# Shaping a nanobody against a DksA C4-type domain protein

A surface that mixes hydrophobic and charged side chains poses a double problem: a binder must cover the nonpolar groups without stranding the charges away from water or a partner. The DksA C4-type domain-containing protein from a Patescibacteria bacterium presents such a surface, with leucine, isoleucine and phenylalanine lying among acids and lysines on its helices.

Target sequence: MPEIIVDLPPSFKAPEVDAVLDKIFGRSRTKSIKDATCIKCEDTDLSFKDELSVIEYSISGLCQTCQDDLFGDE

Starting nanobody: QVQLVESGGRLVQTGGSLRLSCAASGDTFSIVIMGWFRQAPGKEREFVAAIMVKDGNAYYADSVAGRFTISRDNAKNTVALQMNSLKPEDTAIYYCAALSSNYGLLEDLYWGQGTQVTVSS

Backbone model:
Amino acid sequence: MPEIIVDLPPSFKAPEVDAVLDKIFGRSRTKSIKDATCIKCEDTDLSFKDELSVIEYSISGLCQTCQDDLFGDE
Amino acid sequence: QVQLVESGGRLVQTGGSLRLSCAASGDTFSIVIMGWFRQAPGKEREFVAAIMVKDGNAYYADSVAGRFTISRDNAKNTVALQMNSLKPEDTAIYYCAALSSNYGLLEDLYWGQGTQVTVSS
């Protein structure tokens, strides 16, 4: 399956969520997204499995691996 | 929908300890992060502590590191904030917060009603 690499701007739909994520991870979500880095692990090789994962990156700044870790059950 | 109910806030003396609790109900399976924020009179709401639900990793504001501990209770729908070595500057309304997944998207933030903590000299 082709992986999607997308140049989406940071989401501003949930500004209160954005502010909380910055505080928790100690990094700027918007800067991480603009720099194409993961807010959590700082990985720069961003490839996503589907459009939903790209949209999530624009919200949280999490790479595919970190999304899978955070949202997956044990 | 997620509902959060805080408990445990009260008046304590400087140097004392207090344990806050937050119980989550509703769509709790979608919760991925829980935490505490506080707001003192005339100040902006500030981050205190957060815990990642899946792996239990905790994050703390510098002002409380080493004095406060966030933890999950055995029920996993409840988080606690153990506050030790309390100072008057810790006086605030403490709010429980939950970040939840919506279709794999981290878009929903829920707040409790808040519990008052007052630290007197």

All structures and binding effects here are computed, not measured, and may be mistaken. Residues are numbered sequentially along each chain, with no antibody numbering scheme.

At the start, the nanobody's framework and CDR2 loop cover target V20 and I24, CDR1 meets target L70 and F71, and CDR3 reaches from target V17 across to E56 and I59. Each round makes replacements in the incumbent, the best design so far, and is judged against it.

## Round 1: Y59K

Binder Y59, in CDR2, rests against target I24 and is replaced by a flexible, positive lysine. Predicted affinity is essentially unchanged, so the starting design remains the incumbent. The lysine only grazes target I24 and F25, which suggests that the aromatic ring contributes little in this setting.

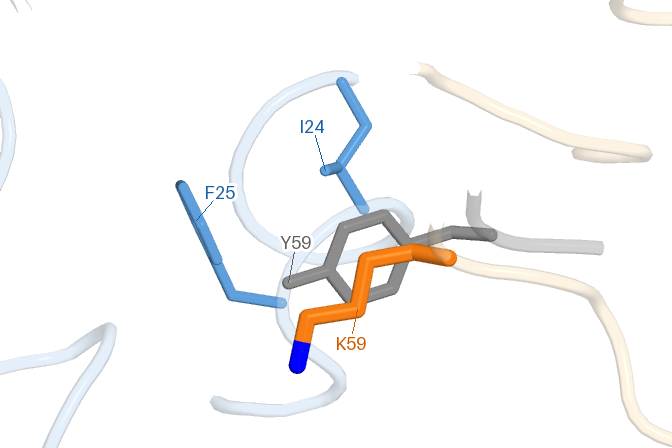
Y59K beside target I24 and F25, with the old side chain gray, the new one orange and target residues blue. In every panel, a dashed line is a polar contact in that particular model; the description keeps to bonds found in a majority of the models.

## Round 2: S101K, L106I and E107Q

These replacements all fall in CDR3. Binder S101 touches target F71, L106 packs against target L21 and F71, and E107 skims target A14, V17 and I59. The combination leaves predicted affinity about level and is not kept.

K101 forms a salt bridge with target D73, while Q107 has no lasting contact. I106 retains a backbone hydrogen bond to target E56 and packs against E56 and F71, but not L21. The new charge pair may offset lost packing.

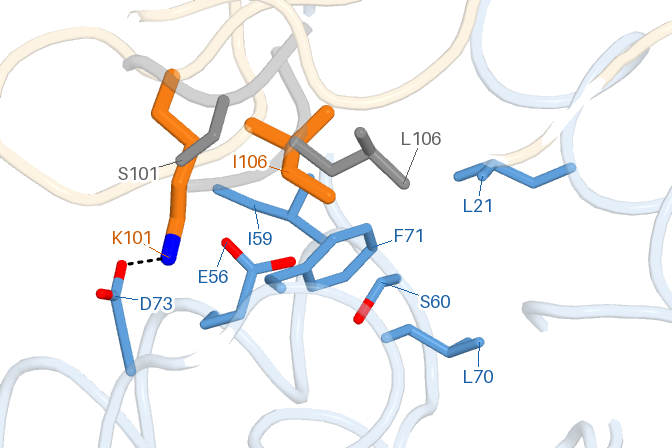
L106I and S101K among target L21, E56, F71 and D73.

## Round 3: Y59W, G104Q and L105N

Binder Y59, on target I24, becomes tryptophan. In CDR3, amides replace G104, which brushes target E56 and F71, and L105, which lies against target L52, I55, E56 and I59. Predicted affinity is lower, and the incumbent stays.

The variant cannot be placed reliably on the target, so its contacts are unknown. Putting polar asparagine on a largely hydrophobic patch is a plausible cost, but the other replacements could also be responsible.

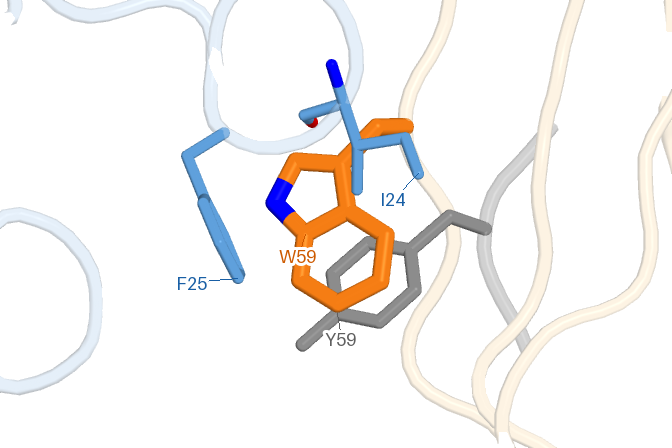
Y59W with target I24 and F25.

## Round 4: L99F, S101F and G104L

Larger hydrophobic side chains enter CDR3, where binder L99 touches target V17 and V20, S101 meets target F71, and G104 makes only glancing contact. There is no appreciable change in predicted affinity, and none is retained.

The nanobody shifts. F99 adds target E16 to its contacts, F101 reaches target L21, S60 and F71, and L104 finds no stable partner. Meanwhile, binder F47 and A50 leave target I24, so the added bulk seems to redistribute packing without improving it.

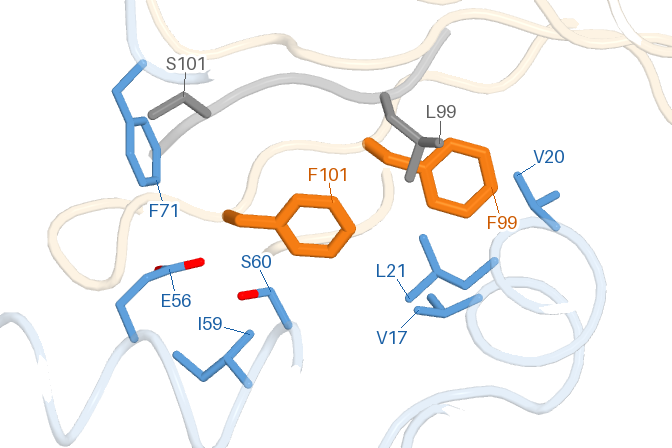
L99F and S101F near target V17, V20, L21, S60 and F71.

## Round 5: L99Y, S101N and Y103R

Binder L99, on target V17 and V20, now becomes tyrosine, and S101, on target F71, becomes asparagine. Arginine replaces CDR3 residue Y103, which scarcely reaches target L52. Predicted affinity holds steady, leaving the incumbent in place.

Y99 hydrogen-bonds to the backbone of target V17 and adds packing against L21, while N101 and R103 keep their predecessors' contacts. The hydrogen bond may merely repay the cost of removing a hydroxyl from water.

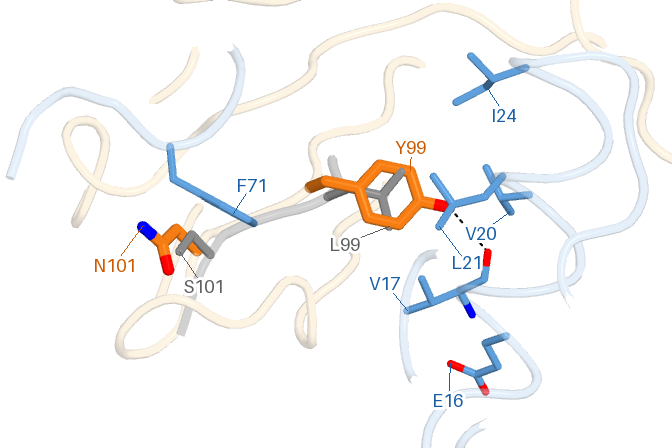
L99Y and S101N beside target V17, V20, L21 and F71.

## Round 6: V32I and Y103R

In CDR1, binder V32 sits against target L70 and F71, and isoleucine enlarges it by one carbon. Binder Y103, at the fringe of target L52, again becomes arginine. Predicted affinity is higher, and this variant becomes the incumbent.

I32 packs against target L70, and R103 remains peripheral. Binder I33 gains target V20 and I24, and binder F37 gains target E16, although binder F47 and A50 lose target I24 and binder L99 loses target V20. This repacking may explain the gain, but neither replacement is tested alone.

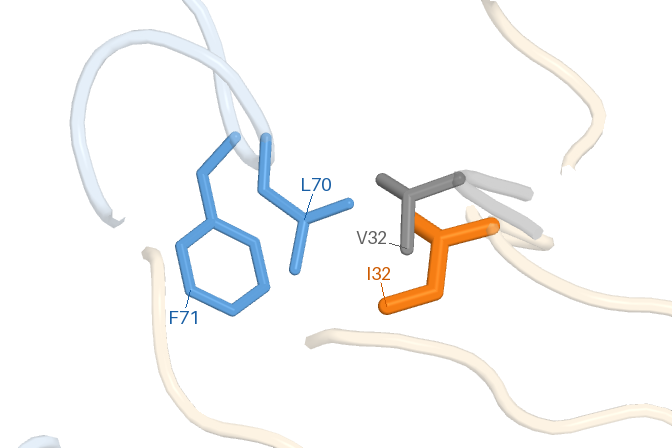
V32I next to target L70 and F71.

## Round 7: I33W and L105G

Tryptophan replaces CDR1 residue I33, which covers target V20 and I24. Glycine removes the side chain of binder L105 from target L52, I55 and E56. The pair gives lower predicted affinity and is discarded.

In a shifted pose, W33 retains only target V20, G105 barely reaches the target, and the salt bridge from binder R45 to target E16 disappears. Crowding at one position and an uncovered hydrophobic patch at the other could both contribute.

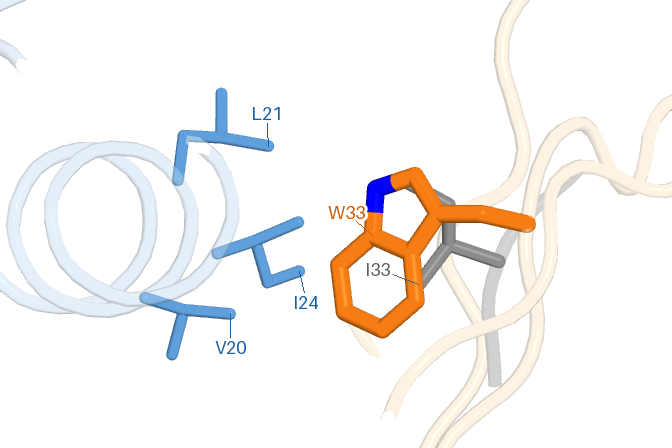
I33W with target V20, L21 and I24.

## Round 8: M52L

Binder M52, in CDR2, contacts target I24 and is exchanged for leucine, which is also hydrophobic but branched. Predicted affinity is much the same, so methionine stays.

The nanobody moves, bringing the leucine against target K40 and L70. Binder F47 and A50 recover target I24 as binder I33 releases it, apparently an even trade.

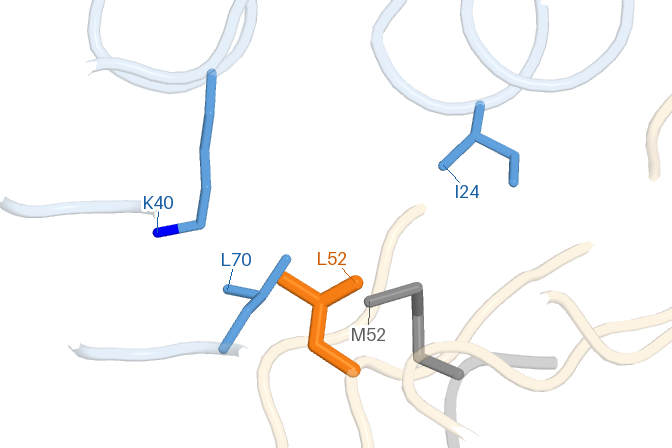
M52L among target I24, K40 and L70.

## Round 9: M52L, Y59K and G104R

Binder M52 and Y59 both lie on target I24, while G104 lightly touches target E56 and F71. Replacing them adds two positive charges. The incumbent stands, because predicted affinity hardly moves.

Binder L52 meets target L70, and K59 lies along target K23 and I24. R104 forms a salt bridge with target D50 and packs against target L52 and F71, but approaches the positive target K49. Binder L106 also loses packing against target L21, I59 and F71, so gains and losses may cancel.

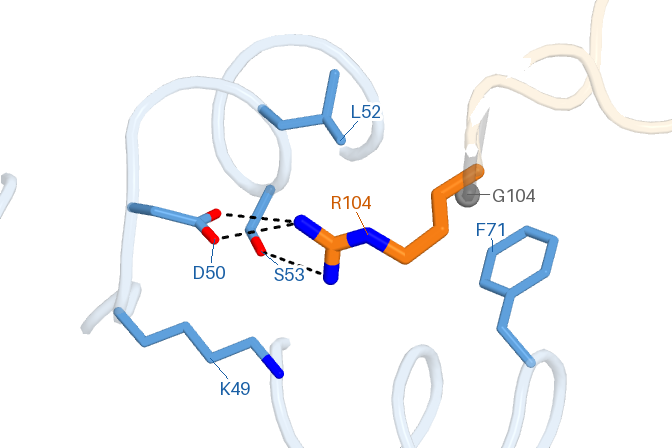
G104R near target K49, D50, L52 and F71.

## Round 10: K54W and Y59W

Tryptophans replace two CDR2 residues: K54, which hydrogen-bonds to the backbone of target D69, and Y59, which contacts target I24. Predicted affinity is far lower, and both are rejected.

No dependable pose emerges to explain the loss. The large rings may not fit, and removing lysine takes a positive charge away from an acidic stretch of the target.

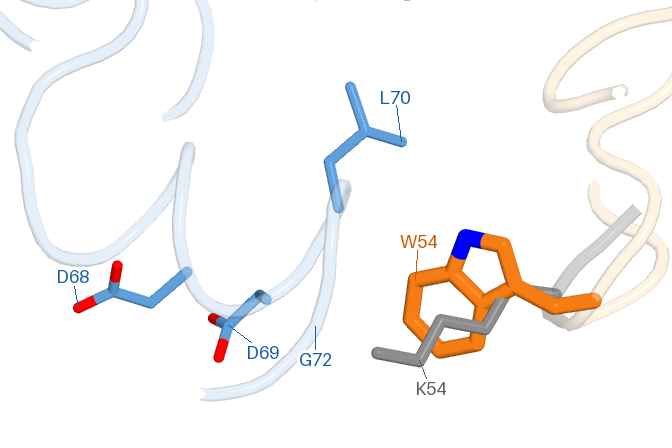
K54W laid onto the earlier design's pose, near target D68, D69, L70 and G72.

## Round 11: M52L, N102S and G104R

Binder M52, on target I24, and G104, skimming target E56 and F71, change together with N102, a CDR3 residue with no consistent target contact. The result is higher predicted affinity, and all three replacements pass into the incumbent.

R104 now forms a salt bridge with target D68, packs against F71 and hydrogen-bonds to the backbone of G72, though target K49 remains close. Binder L52 only brushes target L70, and S102 stays unengaged. Arginine is the likeliest contributor, since its long stem and charged tip suit an aromatic ring beside an acid, but its effect is not isolated.

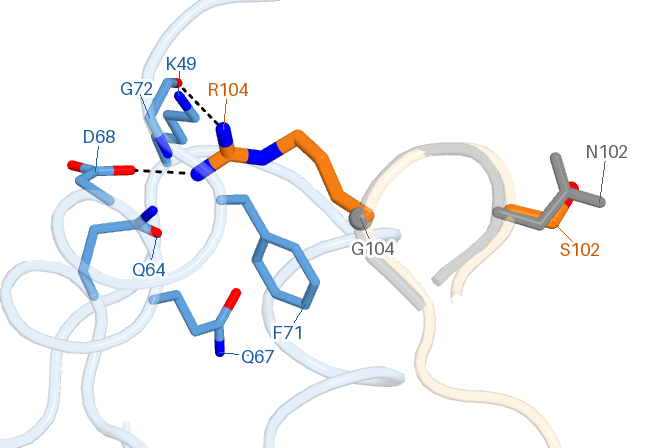
G104R and N102S with target K49, D68, F71 and G72.

## Round 12: Y59K

Binder Y59 still rests on target I24 when lysine is tried in this new background. This time predicted affinity is lower, so tyrosine remains.

K59 packs against target K23 and I24, and the salt bridge between binder D62 and target K23 is lost. Binder R104 also switches from target D68 to D50. Repulsion from target K23 is a reasonable explanation: the lysine makes no such contact in round 1, and in round 9 the accompanying replacements may hide its cost.

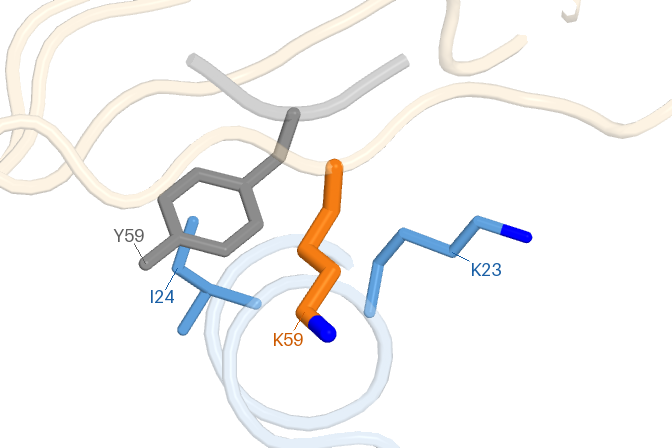
Y59K beside target K23 and I24.

## Round 13: Y59Q

The same binder tyrosine on target I24 is replaced by glutamine, which is polar but uncharged. Higher predicted affinity makes this the new incumbent.

Q59 packs against target K23 and I24. Nearby, binder A50 regains target I24, binder N57 hydrogen-bonds to that residue's backbone, and binder F37 reaches target A19. A slimmer side chain probably lets these neighbors settle in without introducing lysine's charge.

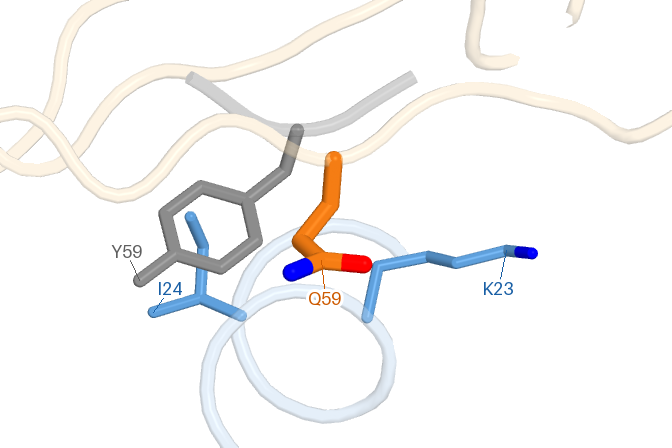
Y59Q beside target K23 and I24.

## Round 14: E107Q

Binder E107, in CDR3, makes only marginal contact with target K13. Glutamine preserves its size and removes its charge. Predicted affinity is far lower, and glutamate is kept.

Q107 hydrogen-bonds to target K13 and packs against I59. However, binder R104 exchanges target D68 and G72 for D50 and L52, and binder L106 leaves target L21. The glutamate may help position the loop or attract target K13 from a distance. E107Q carries no evident net penalty in round 2, so its cost seems to depend on the surrounding sequence.

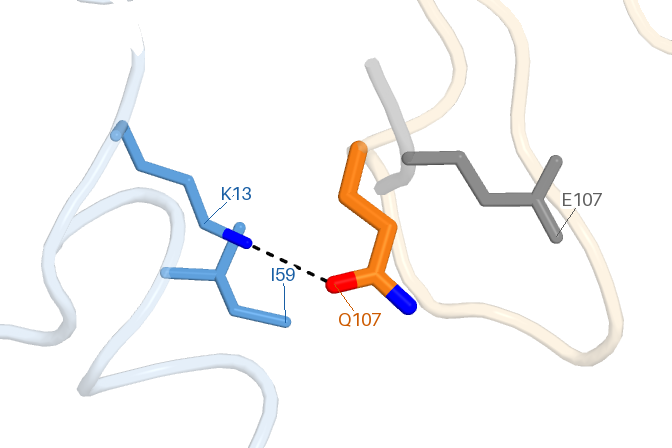
E107Q with target K13 and I59.

## Round 15: S101N

Binder S101, against target F71, is replaced by the larger asparagine. The variant has lower predicted affinity and is set aside.

N101 only grazes target F71, binder R104 loses target D68 and F71, and binder I32 loses target L70. Larger residues at position 101 are tolerated in earlier combinations that lack R104, so serine may matter chiefly when arginine shares this space.

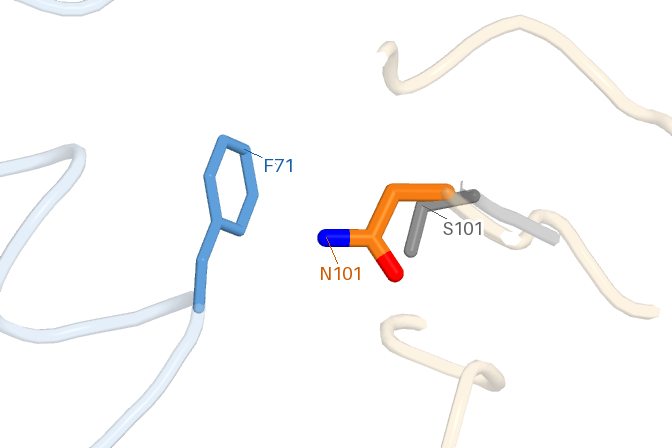
S101N next to target F71.

## Round 16: I32L, L99S and L106R

Binder I32 covers target L70 and F71, L99 touches target L21, and L106 lies against target L21, E56 and F71. They become leucine, serine and arginine, respectively. Predicted affinity is far lower, and the incumbent is retained.

The bound arrangement is too uncertain to interpret. Removing both leucines from target L21 and placing a charge there is a likely cause, although I32L may contribute.

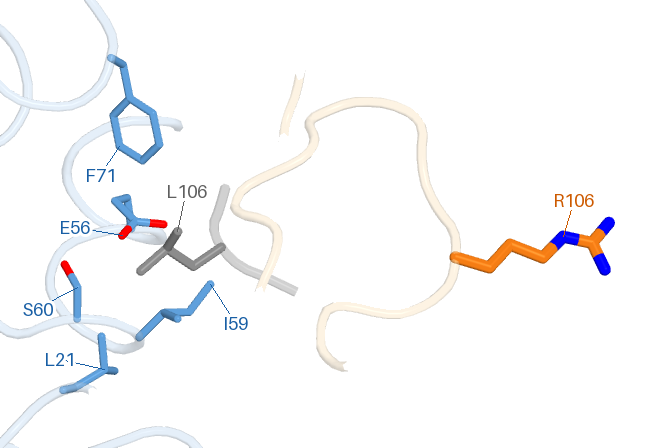
L106R laid onto the earlier design's pose, among target L21, E56, I59 and F71.

## The resulting design

The best design is the incumbent from round 13, carrying V32I, M52L, Y59Q, N102S, Y103R and G104R. Its predicted affinity is far higher than that of the starting nanobody, and its interface is modelled with moderate confidence.

Final sequence: QVQLVESGGRLVQTGGSLRLSCAASGDTFSIIIMGWFRQAPGKEREFVAAILVKDGNAQYADSVAGRFTISRDNAKNTVALQMNSLKPEDTAIYYCAALSSSRRLLEDLYWGQGTQVTVSS

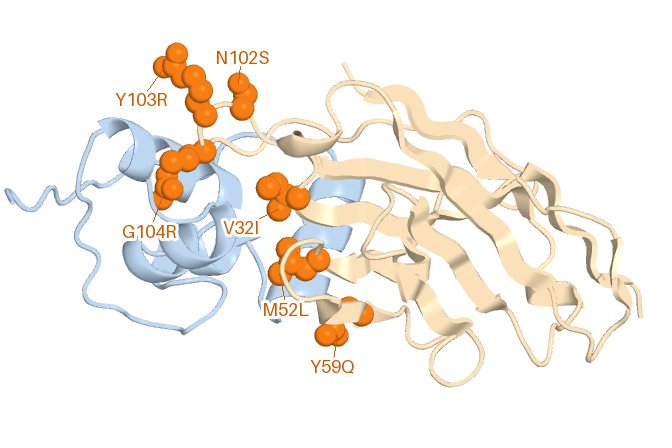
The final complex, with the target pale blue, the binder pale orange and side chains that differ from the start as orange spheres.

## What this target wants from a binder

The predictions favor a hydrophobic center built largely from medium-sized side chains. Binder I32 covers target L70 and F71, while binder I33, F37 and F47 surround target V20. Binder L99 and L106 meet target L21, and binder L105 covers target L52, I55 and I59. Extra aromatic bulk brings no predicted gain in the combinations tried.

Around that center, the models favor complementary polar groups: binder R45 with target E16, binder D62 with target K23, binder D108 with target K13, and binder R104 with target D68. In this setting they prefer neutral glutamine at binder position 59, a small serine at 101 and glutamate at 107, despite its slight direct contact.

The predictions argue against a positive charge beside target K23. Less certainly, because the replacements come in groups, they also disfavor tryptophan at binder positions 33, 54 and 59, and tiny or strongly polar residues in place of the leucines at 99, 105 and 106.